The target is an SCP-2 family sterol carrier protein from Amphritea: MTDIQSLFAQMVGRFDSAAAAGLEAVFQYRLDEGDAYYAAISNGECTLGEGEHDEPSVTLLMDTETFKEVLDGETNGMQAFMAGRIRAEGDIMLATRLETLFPVS

The starting binder is a nanobody, numbered sequentially along its chain: QVKLEESGGGLVQAGRSLRLSCAASEHLGSFLIMGWFRQAPGKERESVAVIIISNGRTSYADSVKGRFTISRDNAKKTLYLQMNSLKPEDTAVYYCAAIRPTYRQKISWGQGTQVTVSS

Folding the sequences together gives this model.
């Protein structure tokens, strides 16, 4: 297992199913070293997938350092998004849901 | 094109307060996120406060937590930054920023307003 896979498993382990009520979405992540993972949310459940999903709802691009900082709570994800450290393509409104779907602690 | 116009900056003594305003050319409900940034001389622009328009959730930089408050008035199409207990370290040009819910993220910026805090 890679360090990156364990970070994504940690993020998904924080999933708040109540915050996901009614949400059907795929959050595609791409990191700067070519790592790609996705979180698929359906029926109040979240499944971690490796690689590229065929039809993501939104794609989030960031370097690995930014991902770690947000996961650890060292930087706020919405502030990183506004600063351009996290870039989004697709249904970018979904990015505003991430901190409630995957809360820090 | 979205137009954002900041006002309310100036010279103020440490410990005092200022309120910045950002007038938008369109209703605030059309934005996804709005926020305030600042840039001190010789430093990178940094995020100060953000608000998610749809739900009102806010986030603040650690350096301003408890002192600054972001808010809005939809009727006036205006975003505010209340800055209390100002410190010389808060001296910077302050910028209003907004993102519309488009396919690709794009940030619209105001021209900035200078805040100078003297000791």

All structures and effects on binding here are computed estimates, untested by experiment.

Problem: The first round swaps CDR1's Ile33, which touches the target's Phe81, Met82 and Thr96. Is the I33M variant predicted to retain less affinity than the starting design?

Solution: No, it is predicted to hold more. Met33 trades Thr96 for the target's Met78, which the binder's Ser59 now meets too. A longer, flexible side chain probably fits this hydrophobic patch better. The variant becomes the baseline, the best design so far, on which the next swap is made.

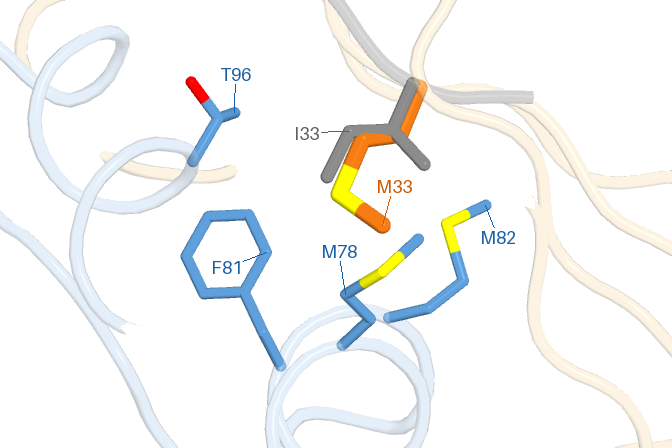
I33M beside Met78, Phe81, Met82 and Thr96, with the old side chain gray, the new one orange and target residues blue. Throughout, dashed lines are the polar contacts of just the one model drawn; the text goes by what most predictions agree on, which may be fewer bonds.

Problem: In CDR3, Arg104 rests against the target's Glu89 and forms a salt bridge with it. With R104Y, should we expect the binder to improve?

Solution: No, expect no meaningful change. Tyr104 loses the bridge but still lies against Glu89, so a large side chain may be enough without the charge. The baseline stands.

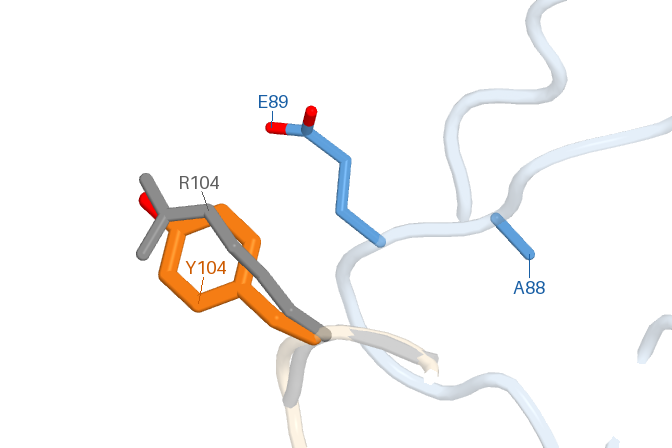
R104Y with the target's Ala88 and Glu89.

Problem: CDR3's Tyr103 covers the target's Glu89 and Gly90 and shares a backbone hydrogen bond with Gly90. Assume Y103F is introduced. Is binding predicted to drop?

Solution: No, it is predicted to stay level. Phe103 preserves these contacts, suggesting that the hydroxyl adds little. Tyr103 stays.

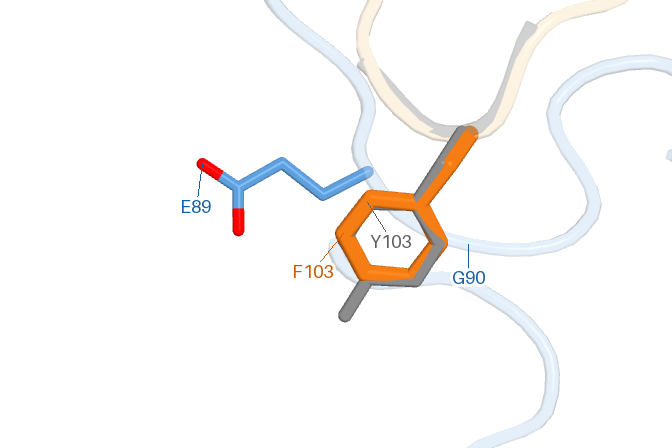
Y103F with the target's Glu89 and Gly90.

Problem: CDR3's Gln105 leans on the target's Phe81 and hydrogen-bonds to the backbone of Phe81 and Ala88. Its own backbone also pairs with Ala88. Would Q105N be worth keeping?

Solution: No, predicted binding declines. Asn105 touches Phe81 and Arg87 and keeps a bond to Ala88, but the Phe81 bond and the backbone pairing disappear. One carbon shorter, the amide probably cannot reach both partners. Gln105 stays.

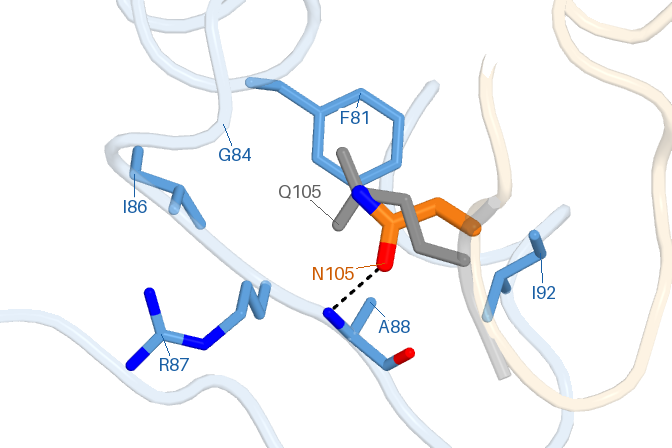
Q105N near the target's Phe81, Arg87 and Ala88.

Problem: R104H replaces the arginine bridged to the target's Glu89. Does this variant retain less modeled affinity than the baseline?

Solution: Yes, it is predicted to retain less, and is set aside. His104 touches Glu89 without a salt bridge. Tyrosine lost that bridge harmlessly, so perhaps histidine's smaller ring offers too little surface to compensate.

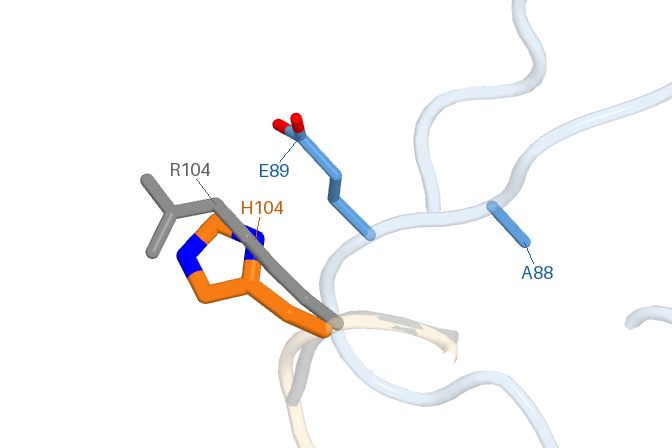
R104H with the target's Ala88 and Glu89.

Problem: Q105L puts leucine in place of the glutamine bonded to the target's Phe81 and Ala88. Should we expect improvement?

Solution: No, expect a steep decline. The modeled complex no longer settles into a reliable arrangement, so its contacts cannot be read. Leucine's side chain cannot hydrogen-bond, which likely leaves the target's backbone groups unsatisfied. The baseline keeps Gln105.

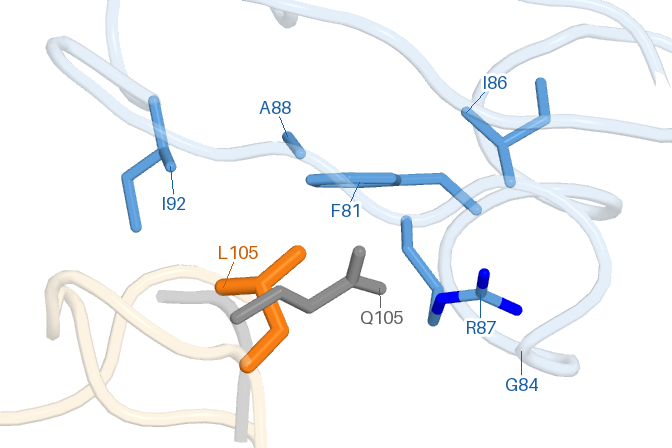
Q105L at the target's Phe81, Ile86 and Ala88.

Problem: CDR3's Ile99 sits against the target's Phe81 and Met82. Assume I99M is introduced. Is binding predicted to drop?

Solution: No, it is predicted to rise. Met99 keeps both partners, and the binder's Ile107 now reaches Met82. The unbranched chain may let these hydrophobic groups nest more closely. I99M joins I33M in the baseline.

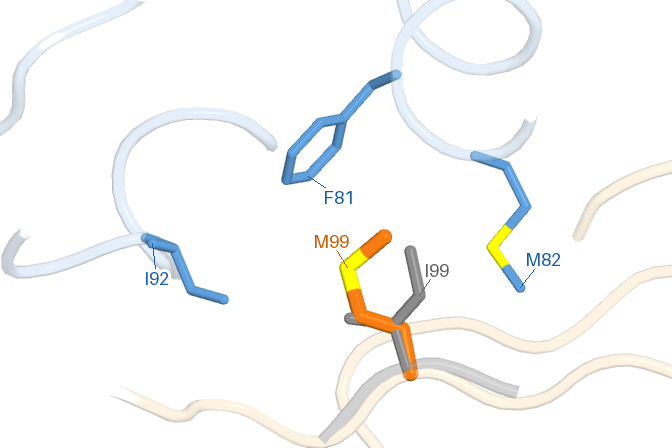
I99M with the target's Phe81, Met82 and Ile92.

Problem: Met99 touches the target's Phe81 and Met82, Tyr103 its Glu89 and Gly90, and Arg104 its Glu89. Would M99I+Y103T+R104N be worth adopting?

Solution: No, predicted binding falls sharply. Ile99 keeps its partners, but Thr103 only grazes the target and Asn104 finds no lasting contact. Elsewhere, the binder's Leu32 leaves the target's Ile92, and its Ser47 and Ser59 lose hydrogen bonds to Gln79. Shorter side chains probably loosen CDR3 on top of undoing the previous gain, though no swap is isolated. None is kept.

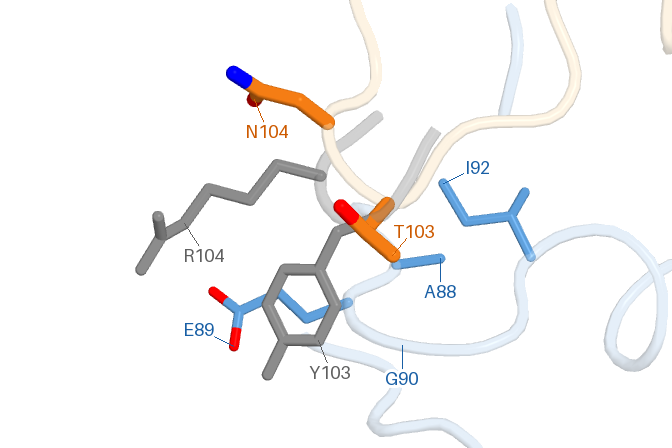
Y103T+R104N near the target's Ala88, Glu89, Gly90 and Ile92.

Problem: CDR1's Leu32 touches the target's Phe81, Ile92, Met93 and Thr96. In CDR2, Val50 meets the target's Met78, Gln79 and Met82, and Ile52 its Met78 and Thr96. Does L32I+V50L+I52R retain less predicted affinity than the baseline?

Solution: Yes, far less, and it is discarded. Arg52 adds a salt bridge to Glu99 and a bond to Thr96's backbone, while Leu50 keeps its partners. However, Ile32 loses Phe81, the binder's Phe37 leaves Ala83, and Ser47 and Ser59 lose bonds to Gln79 and Asn76, respectively. Added bulk may unseat the binder, but the culprit is unclear.

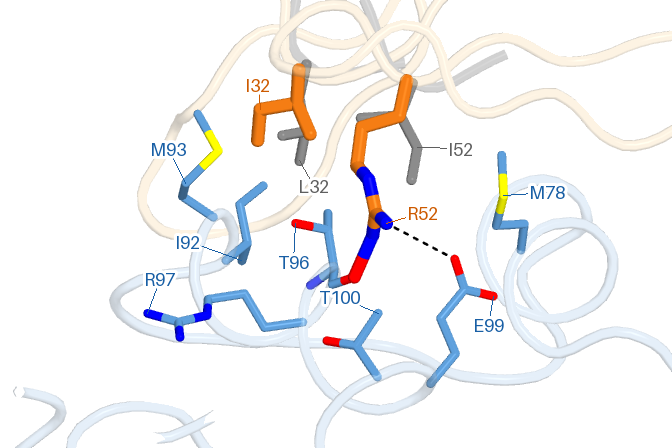
L32I+I52R near the target's Met78, Met93, Thr96 and Glu99.

Problem: In CDR3, Met99 contacts the target's Phe81 and Met82, Arg100 skims Ile92, and Thr102 skims Gly90 and Ile92. With M99I+R100E+T102S, should we expect improvement?

Solution: No, expect a decline. Ile99 and Ser102 keep similar contacts, Glu100 has no consistent partner, and the binder's Ser47 loses its bond to Gln79. Giving up Met99 could explain the loss, leaving the other swaps' effects uncertain. The baseline stands.

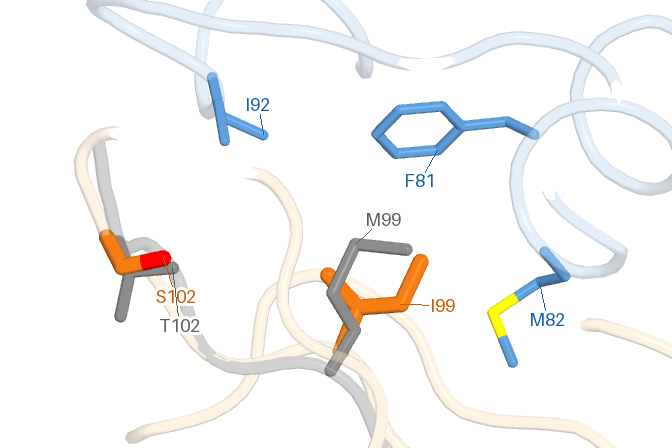
M99I+T102S with the target's Phe81, Met82 and Ile92.

Problem: CDR2's Arg57 forms a salt bridge with the target's Glu99. Assume R57M is introduced. Is binding predicted to drop?

Solution: No, it is predicted to stay level. Met57 lies against the target's Thr100, and the binder's Ser47 settles against Gln79. The bridge may be worth little, or these contacts may offset its loss. The baseline is unchanged.

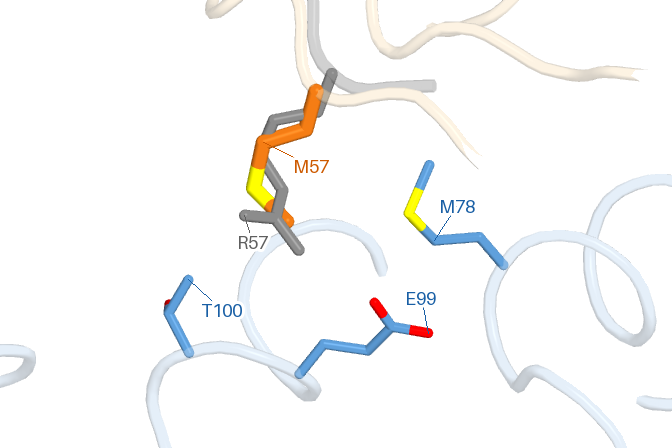
R57M with the target's Met78, Glu99 and Thr100.

Problem: Y103L replaces the ring lying over the target's Glu89 and Gly90. Would it be worth keeping?

Solution: No, modeled binding declines steeply. Leu103 holds Gly90 and its backbone bond but loses Glu89. The binder's Arg104 also lets go of Glu89, and Gln105 loses its backbone pairing with Ala88. Since phenylalanine is tolerated, a broad, flat ring probably braces this whole stretch. Tyr103 stays.

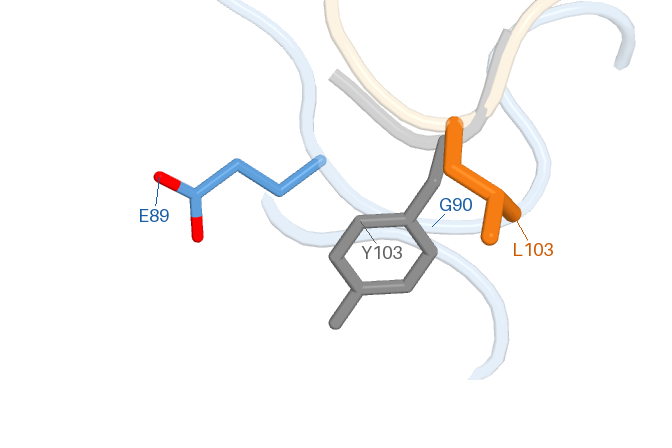
Y103L with the target's Glu89 and Gly90.

Problem: Leu32 touches the target's Phe81, Ile92, Met93 and Thr96, and Ile52 its Met78 and Thr96. CDR2's Ser59 hydrogen-bonds to the target's Asn76 and Gln79. Does L32E+I52P+S59R retain less predicted affinity than the baseline?

Solution: Yes, far less, and no dependable bound arrangement emerges. A charge among hydrophobic residues, a backbone-constraining proline and a bulky replacement for serine could each be responsible. All are dropped.

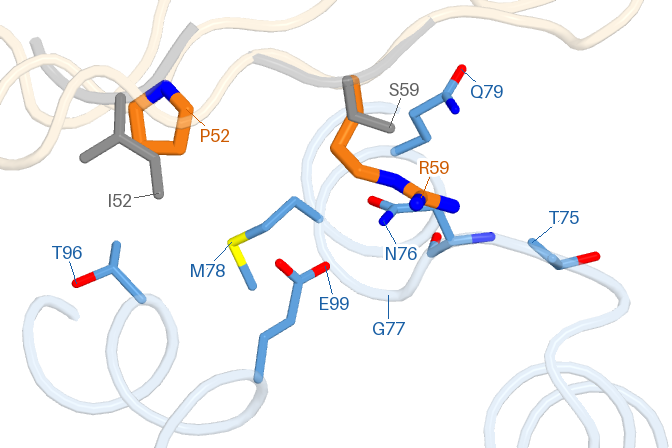
I52P+S59R laid onto the baseline's pose, near the target's Asn76, Met78, Gln79 and Thr96.

Problem: Thr102 brushes the target's Gly90 and Ile92, Tyr103 covers Glu89 and Gly90, and Arg104 pairs with Glu89. With T102V+Y103H+R104D, should we expect improvement?

Solution: No, expect a large decline. Val102 and His103 make only glancing contact, and Asp104 makes none that lasts. Despite new contacts elsewhere, the binder's Gln105 loses its Phe81 bond and Ala88 backbone pairing, and Leu32 leaves Ile92. Repulsion between Asp104 and Glu89 may contribute, as may the smaller ring at 103. The baseline stands.

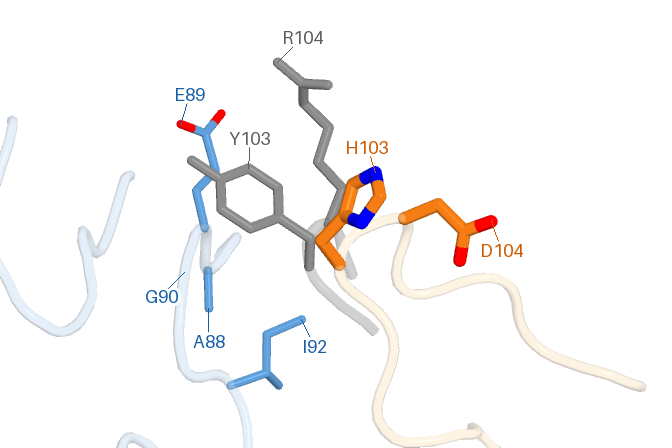
Y103H+R104D near the target's Ala88, Glu89, Gly90 and Ile92.

Problem: Leu32 contacts the target's Phe81, Ile92, Met93 and Thr96, Arg57 bridges to Glu99, and CDR3's Pro101 touches Met93. Assume L32V+R57M+P101R is introduced. Is binding predicted to drop?

Solution: No, it is predicted to rise. Arg101 keeps Met93 and adds a salt bridge to the target's Asp91. Val32 retains only Ile92 and Met93, while Met57 trades its bridge for Met78 and Thr100. The binder's Met99 gains Ile92, although Ser47 loses its Gln79 bond. R57M alone was neutral, so the new bridge or repacking around Val32 may help, but neither is isolated. All three swaps enter the baseline.

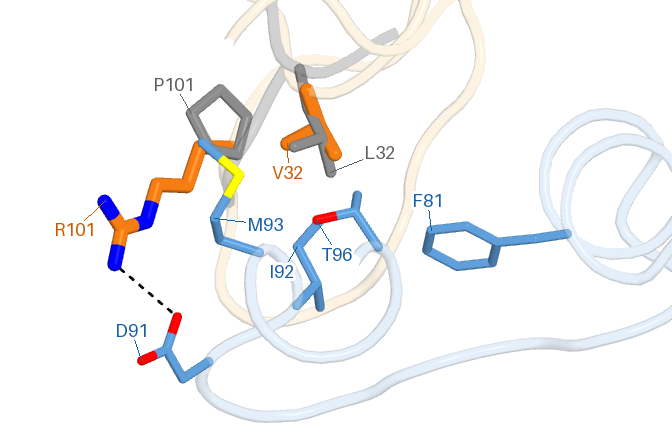
L32V+P101R with the target's Phe81, Asp91, Ile92 and Met93.

Problem: CDR1's Phe31 has no regular target partner, Thr102 brushes the target's Gly90 and Ile92, and Arg104 bridges to Glu89. Would F31L+T102G+R104S be worth adopting?

Solution: No, predicted binding falls sharply. Leu31 and Gly102 change little in their contacts, but Ser104 leaves Glu89 and merely skims Ile92. The binder's Met57 gains Glu99, yet Met99 loses Ile92 and Gln105 its Ala88 backbone pairing. A small residue at 104 and a flexible glycine plausibly slacken CDR3 together. None is kept.

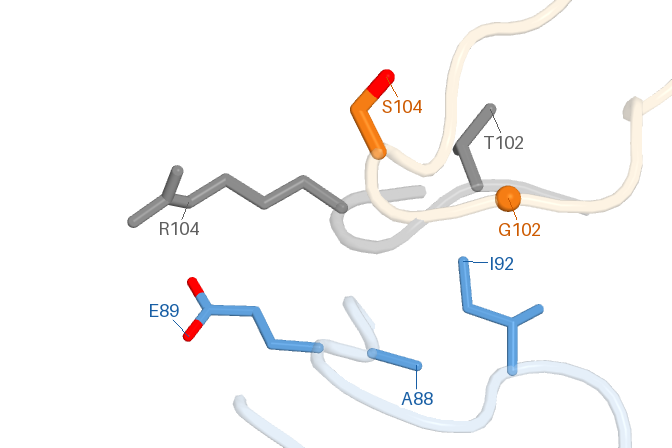
T102G+R104S with the target's Ala88, Glu89 and Ile92.

The best design overall carries L32V+I33M+R57M+I99M+P101R. It has a confidently modeled interface and is predicted to bind far better than the start: QVKLEESGGGLVQAGRSLRLSCAASEHLGSFVMMGWFRQAPGKERESVAVIIISNGMTSYADSVKGRFTISRDNAKKTLYLQMNSLKPEDTAVYYCAAMRRTYRQKISWGQGTQVTVSS

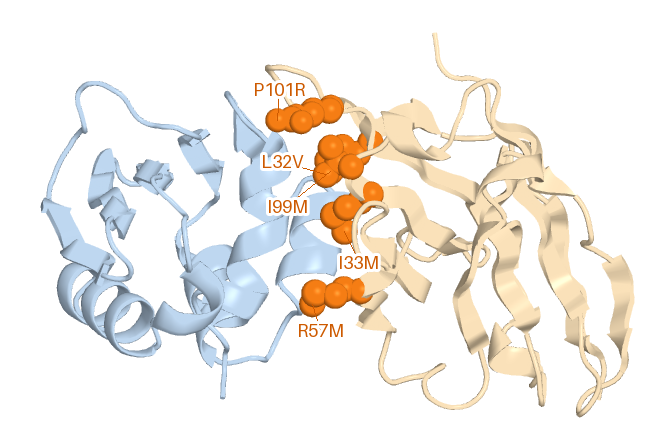
The whole final complex, with the target pale blue, the binder pale orange and side chains that differ from the start as orange spheres.

For this target, the predictions favor hydrophobic side chains over the helical patch of Met78, Phe81, Met82, Ile92 and Met93. Methionine outperforms isoleucine at binder positions 33 and 99, with Val32, Phe37, Val50 and Ile52 completing the cover. Ser59 supplies hydrogen bonds to the target's Asn76 and Gln79.

Along the target's Ala88 to Asp91, they favor tyrosine or phenylalanine at binder position 103, arginine or tyrosine at 104, and glutamine at 105 to reach the target's backbone. Arg101 opposite Asp91 belongs to a favorable combination, while position 57 accepts arginine or methionine.

They argue against leucine at 103, histidine at 104, and asparagine or leucine at 105. Small or acidic residues at 104, and charge or proline at 32 and 52, also look risky, though these appear only in combinations. A new salt bridge does not ensure better predicted binding when the surrounding fit suffers.